# Stepwise substitutions in a nanobody against an Arm DNA-binding domain

The target was an Arm DNA-binding domain-containing protein from Allomuricauda.

Target sequence: MQKNNRLTINLFTRKHRVQSENRIVYCRITIDGERTDFSINREIKANLWDINRKRGKGFSNYVVSLNKYLGLIYTGLYEAHNPYLLPNAIFCVSHFGAP

Starting nanobody, numbered sequentially along the chain: EVQLVESGGGLVQPGGSLRLSCVGSGRNSVPFYMGWYRQAPGQEPEFLARINLLLIAEYADSVKGRFTISRDLAKSTVYLQMDYLKPEDTAVYYCNARDLETGKNAWGQGTQVTVSS

Backbone model:
């Protein structure tokens, strides 16, 4: 089958089991109806998560770093699915090297 | 920064099978690629397989059809199913992960696989 299957990416948050004011950022990928969720291993206060824009609000150092990391995830996933969109992941793939 | 621990190695007869596991741990990083390499004594490390966050796998020609990589994103774990093992598959098998943010490679300690009658 073709590798042009639709990719859907959704970033969302889930309740933290230990800390009530923080939420954990998750990524949901869907290809041909198959869903996979995984933790980004990042936390953010609930009031700083923008549900509609799917990113952190504001310009604190932490939020800027988080949003940069979310951008890297988007870019990496789209390049892996469609290498003609963004060539940067191609450089990273070619250096899966030994010591 | 991710830390990797391999398991599942051991002694197996020719034609047998083994399943290797590699558990990633660490905060603030999700590896885009995880993969497997092996190294026999006196040899250069050999790439075997890698798998990305979309669960798309790539294999070295030497192991296509015999080895299968898979990944459980929720458990931060990658597996290598090795079938139809041959004596030449004897090596230390290393798990590898490439950090998305820094591009740095992390390596496990290795797990010995010995294929011998």
């Amino acid at each position: 089958m073709q590798k042009n299957n639709r990719l859907t990416i959704n970033l969302f948050t889930r309740k933290h089991r230990v800390q009530s004011e923080n939420r954990i950022v998750y990524c949901r990928i869907t290809i041909d109806g198959e869903r996979t969720d995984f933790s980004i291993n990042r936390e953010i206060k609930a009031n700083l998560w923008d549900i509609n824009r799917k990113r952190g609000k504001g310009f604190s150092n932490y939020v800027v770093s988080l949003n940069k990391y979310l951008g890297l995830i988007y870019t990496g996933l789209y390049e892996a699915h469609n290498p003609y969109l963004l060539p940067n992941a191609i450089f990273c793939v070619s250096h899966f090297g030994a010591p | 920064e991710v830390q990797l621990v391999e398991s599942g190695g051991g002694l197996v007869q020719p034609g047998g099978s083994l399943r290797l596991s590699c558990v990633g741990s660490g905060r603030n990083s999700v590896p885009f690629y995880m993969g497997w390499y092996r190294q026999a004594p006196g040899q250069e490390p050999e790439f075997l397989a890698r798998i990305n966050l979309l669960l798309i796998a790539e294999y070295a020609d030497s192991v296509k059809g015999r080895f299968t990589i898979s990944r459980d994103l929720a458990k931060s774990t990658v597996y290598l199913q090795m079938d139809y093992l041959k004596p030449e598959d004897t090596a230390v098998y290393y798990c590898n992960a490439r950090d998305l943010e820094t591009g740095k490679n992390a390596w496990g300690q290795g797990t010995q696989v010995t294929v011998s009658s």

All structures and effects on binding below were computed predictions, not measurements.

## Step 1: R50Q

According to the prediction, R50Q in CDR2 made the binder no better or worse at holding the target. Arginine had rested against target F96, whereas the shorter, neutral glutamine only grazed target F91. The pose shifted, costing CDR1 its backbone hydrogen bonds to target R42 and Y69 and bringing binder R27 near the like-charged R42. The starting design remained the current lead.

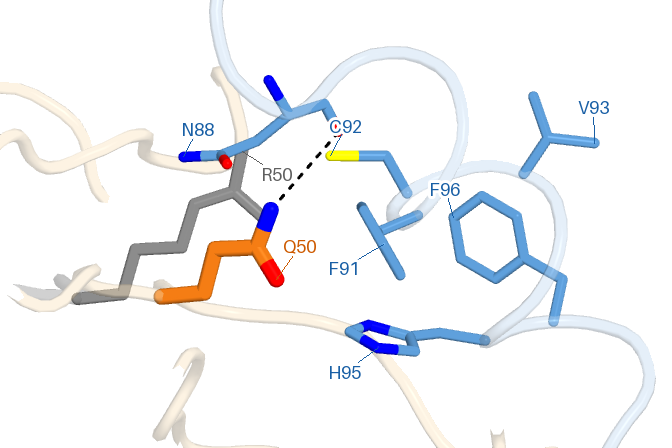
R50Q near target F91, V93 and F96, with the old side chain gray, the new one orange and target residues blue. In every panel, a dashed line is a polar contact in that particular model; only those that persist from model to model count as bonds in the text.

## Step 2: F32M, Y33F, R98Q and L100G

Bearing F32M and Y33F in CDR1 and R98Q and L100G in CDR3, the binder was predicted to bind less strongly. In the current lead, F32 lay against target helix residues G76, L77 and A80, Y33 met target V93, and L100 covered target L72 and I73; R98 made only glancing contact. The variant could not be placed reliably and was dropped. Lost hydrophobic packing was a plausible cause, though no single substitution could be blamed.

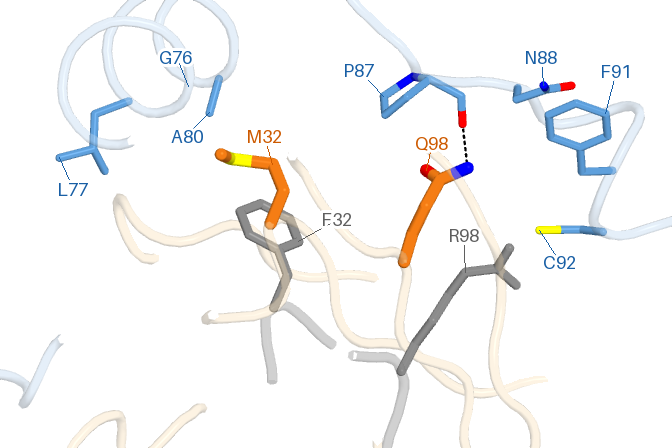
F32M and R98Q with target G76, L77, A80, F91 and C92.

## Step 3: G35T, L54Y, R98A and L100R

With G35T in CDR1, L54Y in CDR2, and R98A and L100R in CDR3, predicted binding was reduced. Binder G35 and R98 had hardly reached the target, but L54 had filled a largely hydrophobic pocket formed by target strand residues L7, I29 and I31 and helix residues L77, A80 and H81. Tyrosine may have crowded it, or arginine may have suited L100's nonpolar patch poorly. No dependable pose emerged, and the set was discarded.

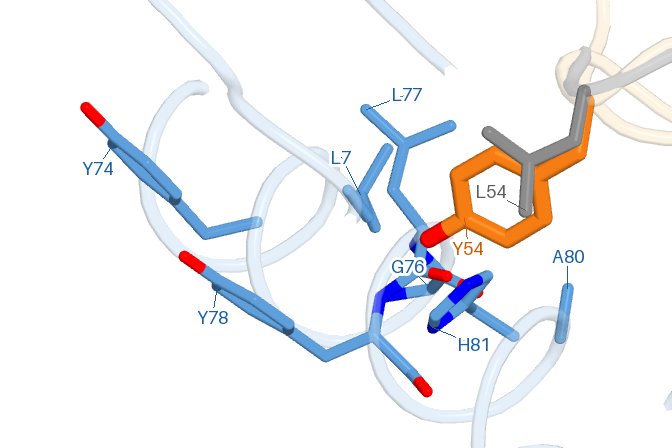
L54Y, laid onto the earlier design's pose, with target L7, L77, A80 and H81.

## Step 4: L54E

Where L54E was made alone, the binder's predicted affinity slipped. This CDR2 substitution offered a carboxylate to the pocket around target L7, I29, I31 and L77, and the binding pose became uncertain. Burying a charge among hydrocarbon side chains means stripping away its water with little in return, which probably explained the loss. Leucine stayed.

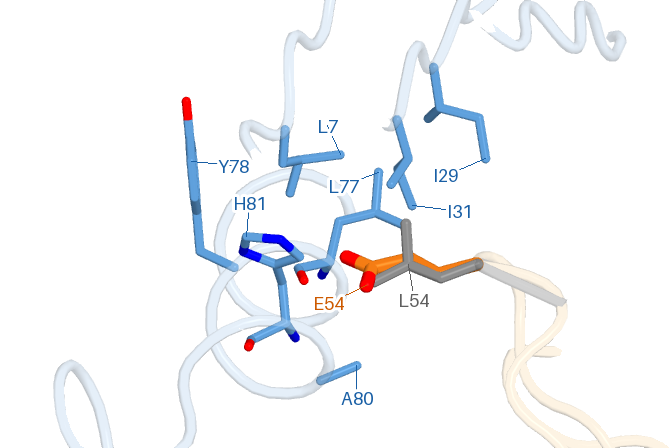
L54E, laid onto the earlier design's pose, with target L7, I29, I31, L77 and H81.

## Step 5: N28W

When N28W was made in CDR1, recognition of the target was predicted to deteriorate. Asparagine had leaned on target R42 and formed a backbone hydrogen bond to it; with tryptophan, no trustworthy pose was found. An indole ring can stack on arginine, but here its bulk may have disturbed the loop. N28 was retained.

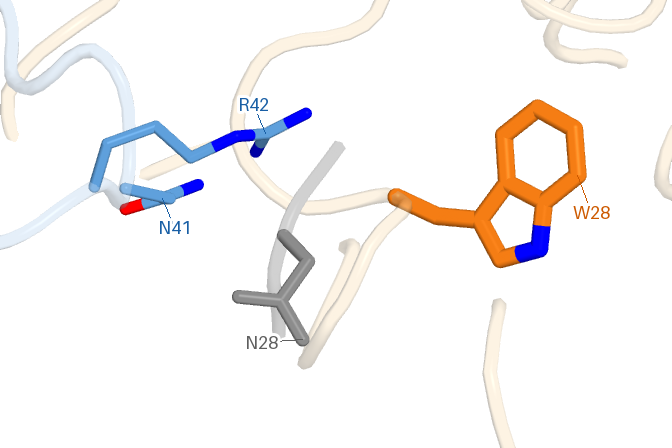
N28W, laid onto the earlier design's pose, beside target N41 and R42.

## Step 6: Y33F

In the prediction, Y33F in CDR1 left the binder's hold on the target about the same. Tyrosine had touched target V93, while phenylalanine had no lasting partner. As the pose shifted, binder R27 gained a backbone hydrogen bond to target R42 and binder L54 lost touch with target I29. The tyrosine hydroxyl seemed dispensable, but the current lead did not change.

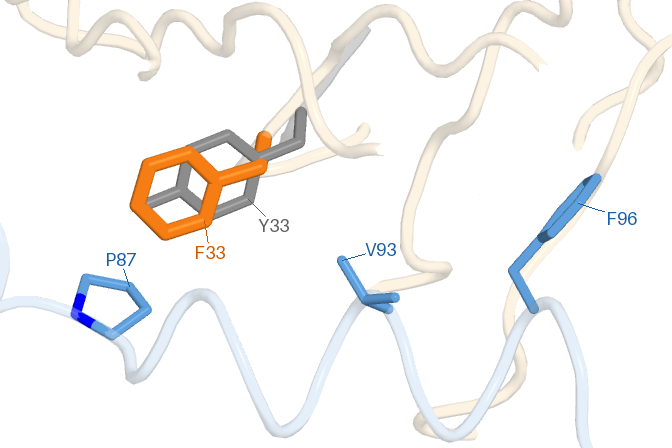
Y33F near target P87, V93 and F96.

## Step 7: N105E

Bearing N105E in CDR3, the binder was expected to bind with roughly unchanged strength. Asparagine had made no persistent contact with the target, so there may have been little to lose. The variant's pose was uncertain, however, leaving the glutamate's surroundings unknown, and it was not adopted.

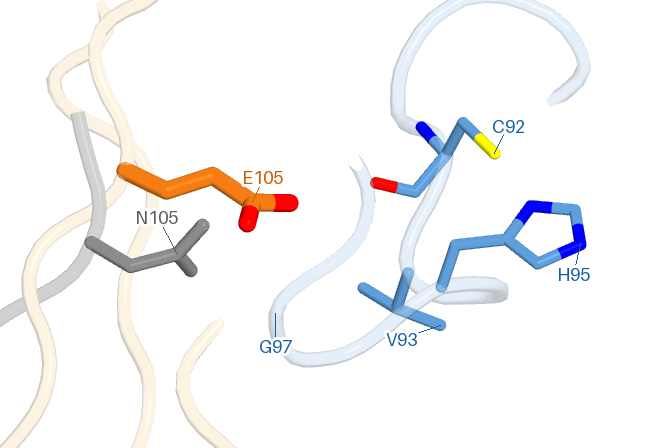
N105E near target C92, V93, H95 and G97.

## Step 8: R50K, L54V, N96I and N105S

With R50K and L54V in CDR2 and N96I and N105S in CDR3, predicted binding was enhanced. The smaller V54 stayed in the pocket against target L7, I31, A80 and H81, but no longer reached I29 or L77. Binder K50 and I96 lacked their predecessors' contacts with target F96, and S105, like the asparagine, had no regular partner.

In the shifted pose, binder N52 settled against target A80 and hydrogen-bonded to its backbone. CDR1 meanwhile lost its backbone hydrogen bonds to target R42 and Y69, and binder V30 left target F38. These contacts did not clearly explain the gain, nor could any one substitution be credited. All four were carried forward as the current lead.

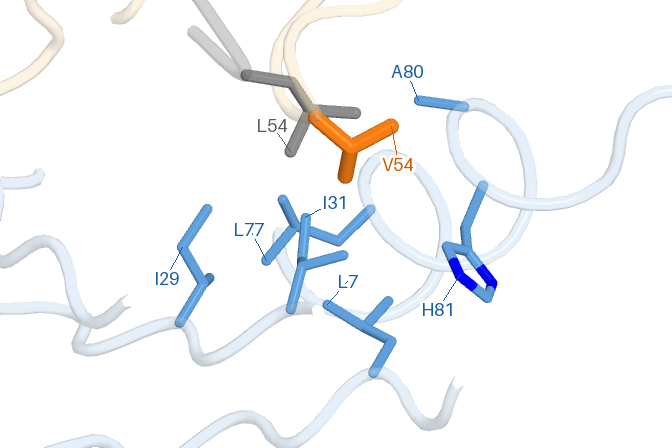
L54V among target L7, I29, I31, L77, A80 and H81.

## Step 9: E101T

Where E101T was made in CDR3, computed affinity fell. Glutamate had formed a salt bridge with target R42 while lying against Y69 and L72 on the target's helix. Threonine is shorter and uncharged, so it probably could not span that site or pair with the arginine. The variant had no reliable pose, and E101 was kept.

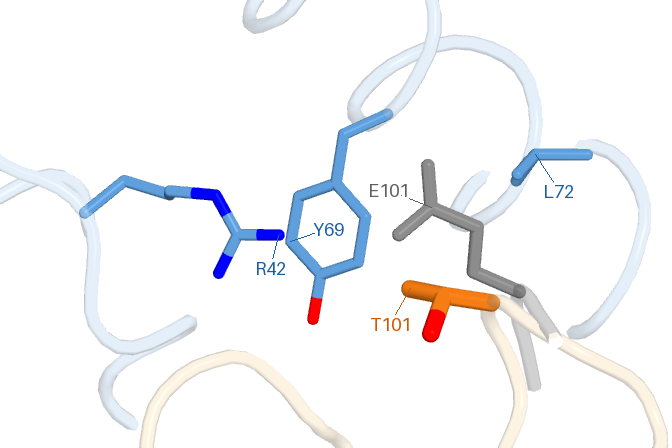
E101T with target R42, Y69 and L72.

## Step 10: L100S

Once L100S was introduced in CDR3, modelled recognition of the target deteriorated. In the current lead, leucine sat against target I73. A small, polar serine would cover little of that hydrophobic helix surface, a likely reason for the loss, although the variant could not be positioned with confidence. Leucine remained.

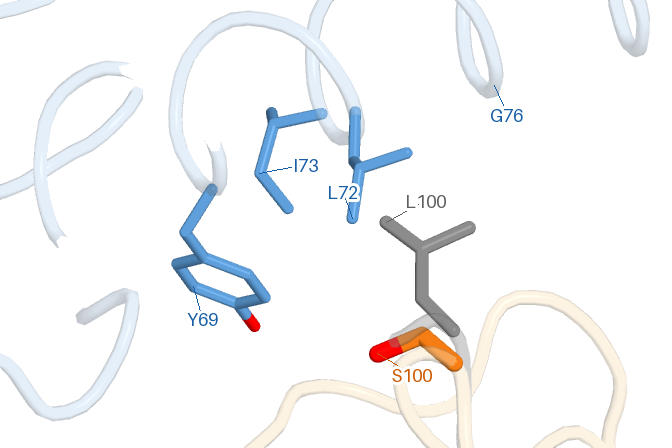
L100S beside target Y69, L72, I73 and G76.

## Step 11: Y33R

According to the prediction, Y33R in CDR1 made the binder neither better nor worse at holding the target. Neither the current lead's tyrosine nor the arginine kept steady contact, which may explain why a charge was tolerated. Elsewhere, binder N28 and V30 regained their backbone hydrogen bonds to target R42 and Y69, and binder L100 reached target L72. With no clear benefit, the substitution was set aside.

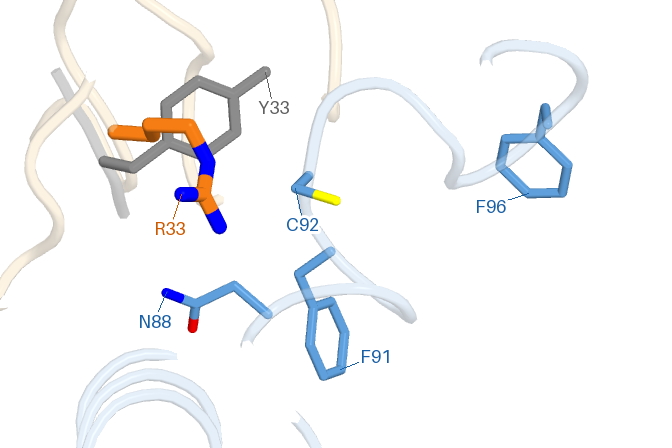
Y33R near target N88, F91, C92 and F96.

## Step 12: Y33I

Bearing Y33I at the same CDR1 position, the binder was predicted to bind about as strongly as the current lead. Unlike tyrosine, isoleucine nestled against target loop residues I90 and F91. Binder R98 also gained a hydrogen bond to the backbone of target I90, and framework W107 met target A98. Extra contacts along this loop apparently added little, and Y33 stayed.

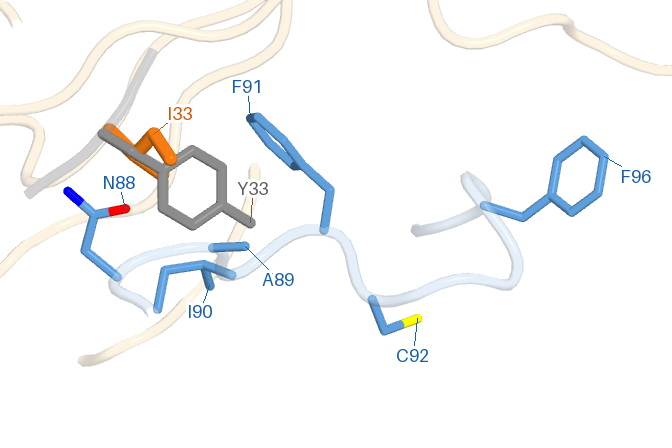
Y33I with target I90, F91, C92 and F96.

## Step 13: V30I, F32I, N52D and V54N

With V30I and F32I in CDR1 and N52D and V54N in CDR2, predicted binding was greatly reduced. Binder V30 had contacted target I40, F32 had covered target G76 and A80, N52 had bonded to the backbone of A80, and V54 had occupied the pocket. No credible pose remained. A polar amide in the pocket and a negative charge beside it were plausible culprits, but the reshaped CDR1 side chains could also have contributed. None was kept.

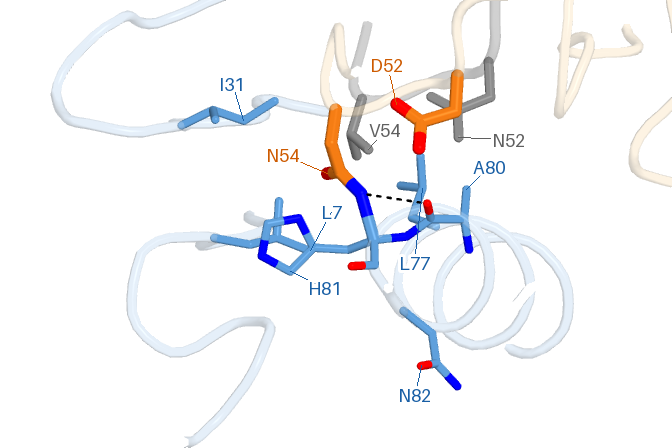
V54N and N52D with target L7, I31, L77, A80 and H81.

## Step 14: E58V

Where E58V was made in CDR2, predicted affinity was preserved. Neither glutamate nor valine engaged the target consistently, so trading a charge for a hydrophobic group presumably mattered little here. The current lead stood.

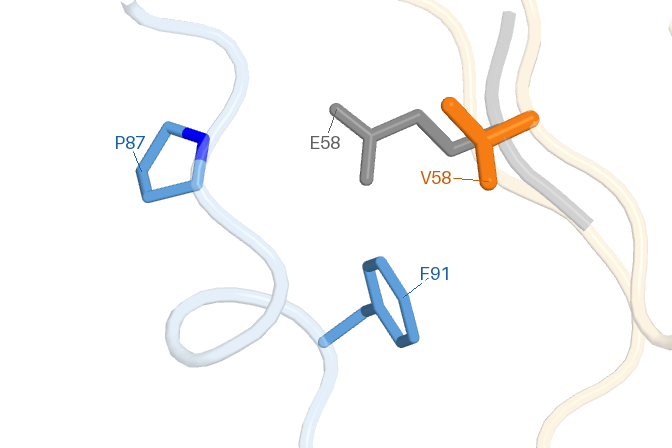
E58V with target P87 and F91.

## Step 15: L100R

When L100R was made alone in CDR3, recognition was expected to worsen. The leucine that had rested on target I73 became a long, charged residue, and the pose was no longer well defined. Since small serine had also fared poorly, the site seemed to need hydrophobic character and not merely size. L100 was retained.

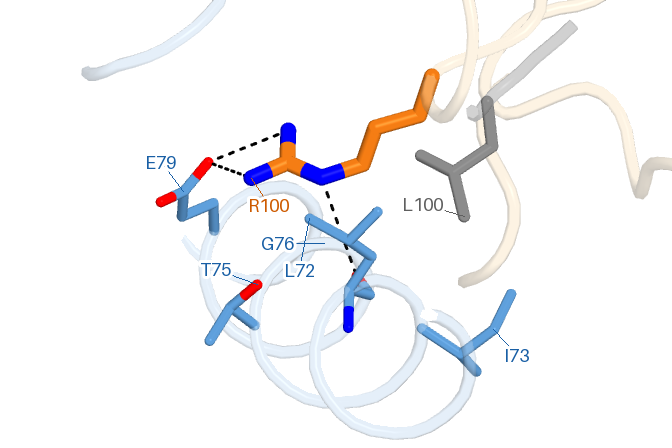
L100R beside target L72, I73, G76 and E79.

## Step 16: E101G

The prediction was that E101G in CDR3 made the binder worse at holding the target. Glycine removed the side chain that had paired with target R42 and lain along Y69 and L72, and no reliable pose was obtained. Together with the threonine result, this suggested that glutamate's charge, its reach or both mattered. E101 stayed.

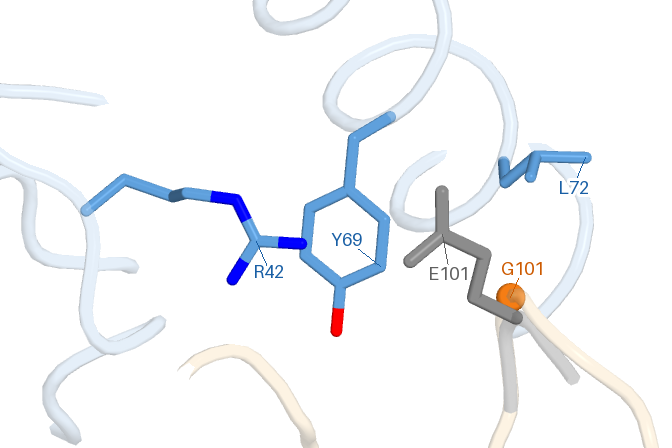
E101G with target R42, Y69 and L72.

## Step 17: G26S

Bearing G26S in CDR1, the binder was predicted to bind far more strongly. Serine, like glycine, only brushed target N41, so the contact changes lay elsewhere. Binder N28 and V30 recovered their backbone hydrogen bonds to target R42 and Y69, and V30 returned to target F38, while binder N52 let go of target A80.

Serine restricts the backbone more than glycine does and may have steadied CDR1 in a useful shape. The same hydrogen bonds had returned in step 11 without a gain, so they alone did not explain the effect. This variant became the current lead.

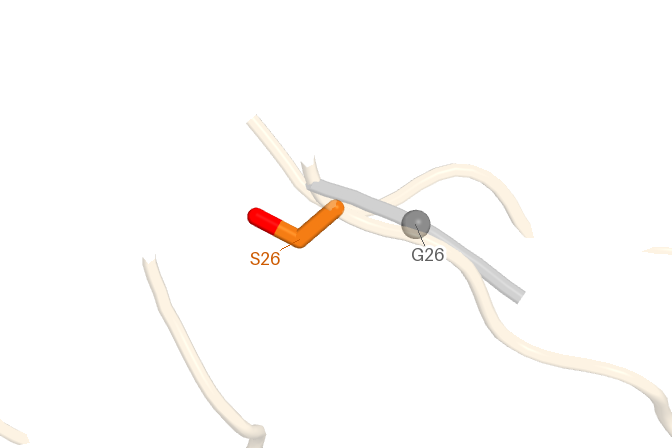
G26S, with no target residue close enough to be drawn.

## Step 18: V54L

With V54L applied in CDR2, predicted binding was enhanced. Valine had by now been touching target L7, I31, L77, A80 and H81. The restored leucine kept L77, A80 and H81 and exchanged L7 and I31 for I29. Its extra carbon may have given a snugger fit, which also hinted that valine had not driven the gain in step 8. The substitution was kept.

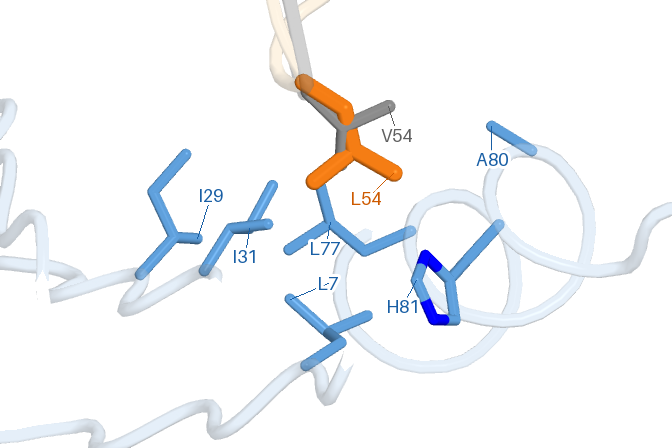
V54L among target L7, I29, I31, L77, A80 and H81.

## The final design

The best design overall came from step 18 and differed from the start by G26S, R50K, N96I and N105S. Its predicted binding was far better than the starting design's, and its interface was modelled with confidence.

Final sequence: EVQLVESGGGLVQPGGSLRLSCVGSSRNSVPFYMGWYRQAPGQEPEFLAKINLLLIAEYADSVKGRFTISRDLAKSTVYLQMDYLKPEDTAVYYCIARDLETGKSAWGQGTQVTVSS

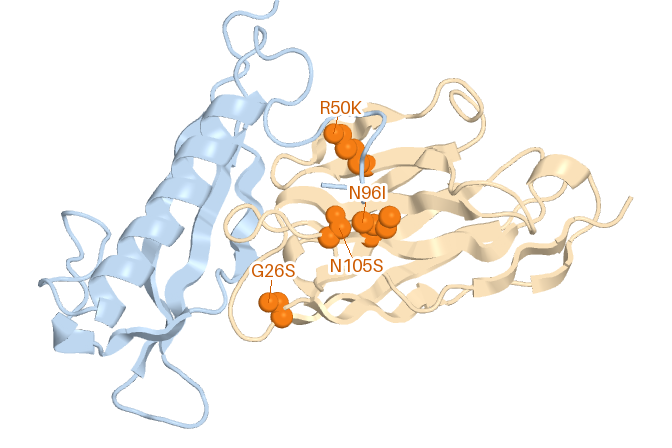
The whole final complex, with the target pale blue, the binder pale orange and side chains differing from the start as orange spheres.

## What this target wants from a binder

The predictions favored hydrophobic coverage of the target's helix and neighboring strands. Binder position 54 suited an aliphatic side chain, preferably leucine, in the pocket around target I29, L77, A80 and H81, and position 100 suited leucine against target I73. Binder F32 lay on the same helix, while V30, L53 and framework L73 covered target F38, although none of these was tested alone.

Around target R42, the predictions favored glutamate at binder position 101 for the salt bridge, asparagine over tryptophan at 28, and serine over glycine at 26, perhaps to support CDR1's backbone hydrogen bonds. Binder Y33, Y37, F47, K50 and I96 gathered around target F96, but positions 33 and 50 accepted other chemistry, as did 58 and 105.

The changes to avoid, by these predictions, were a charge at binder position 54 (and possibly a polar or bulky aromatic residue), small polar or charged residues at 100, short neutral ones at 101, and great bulk at 28.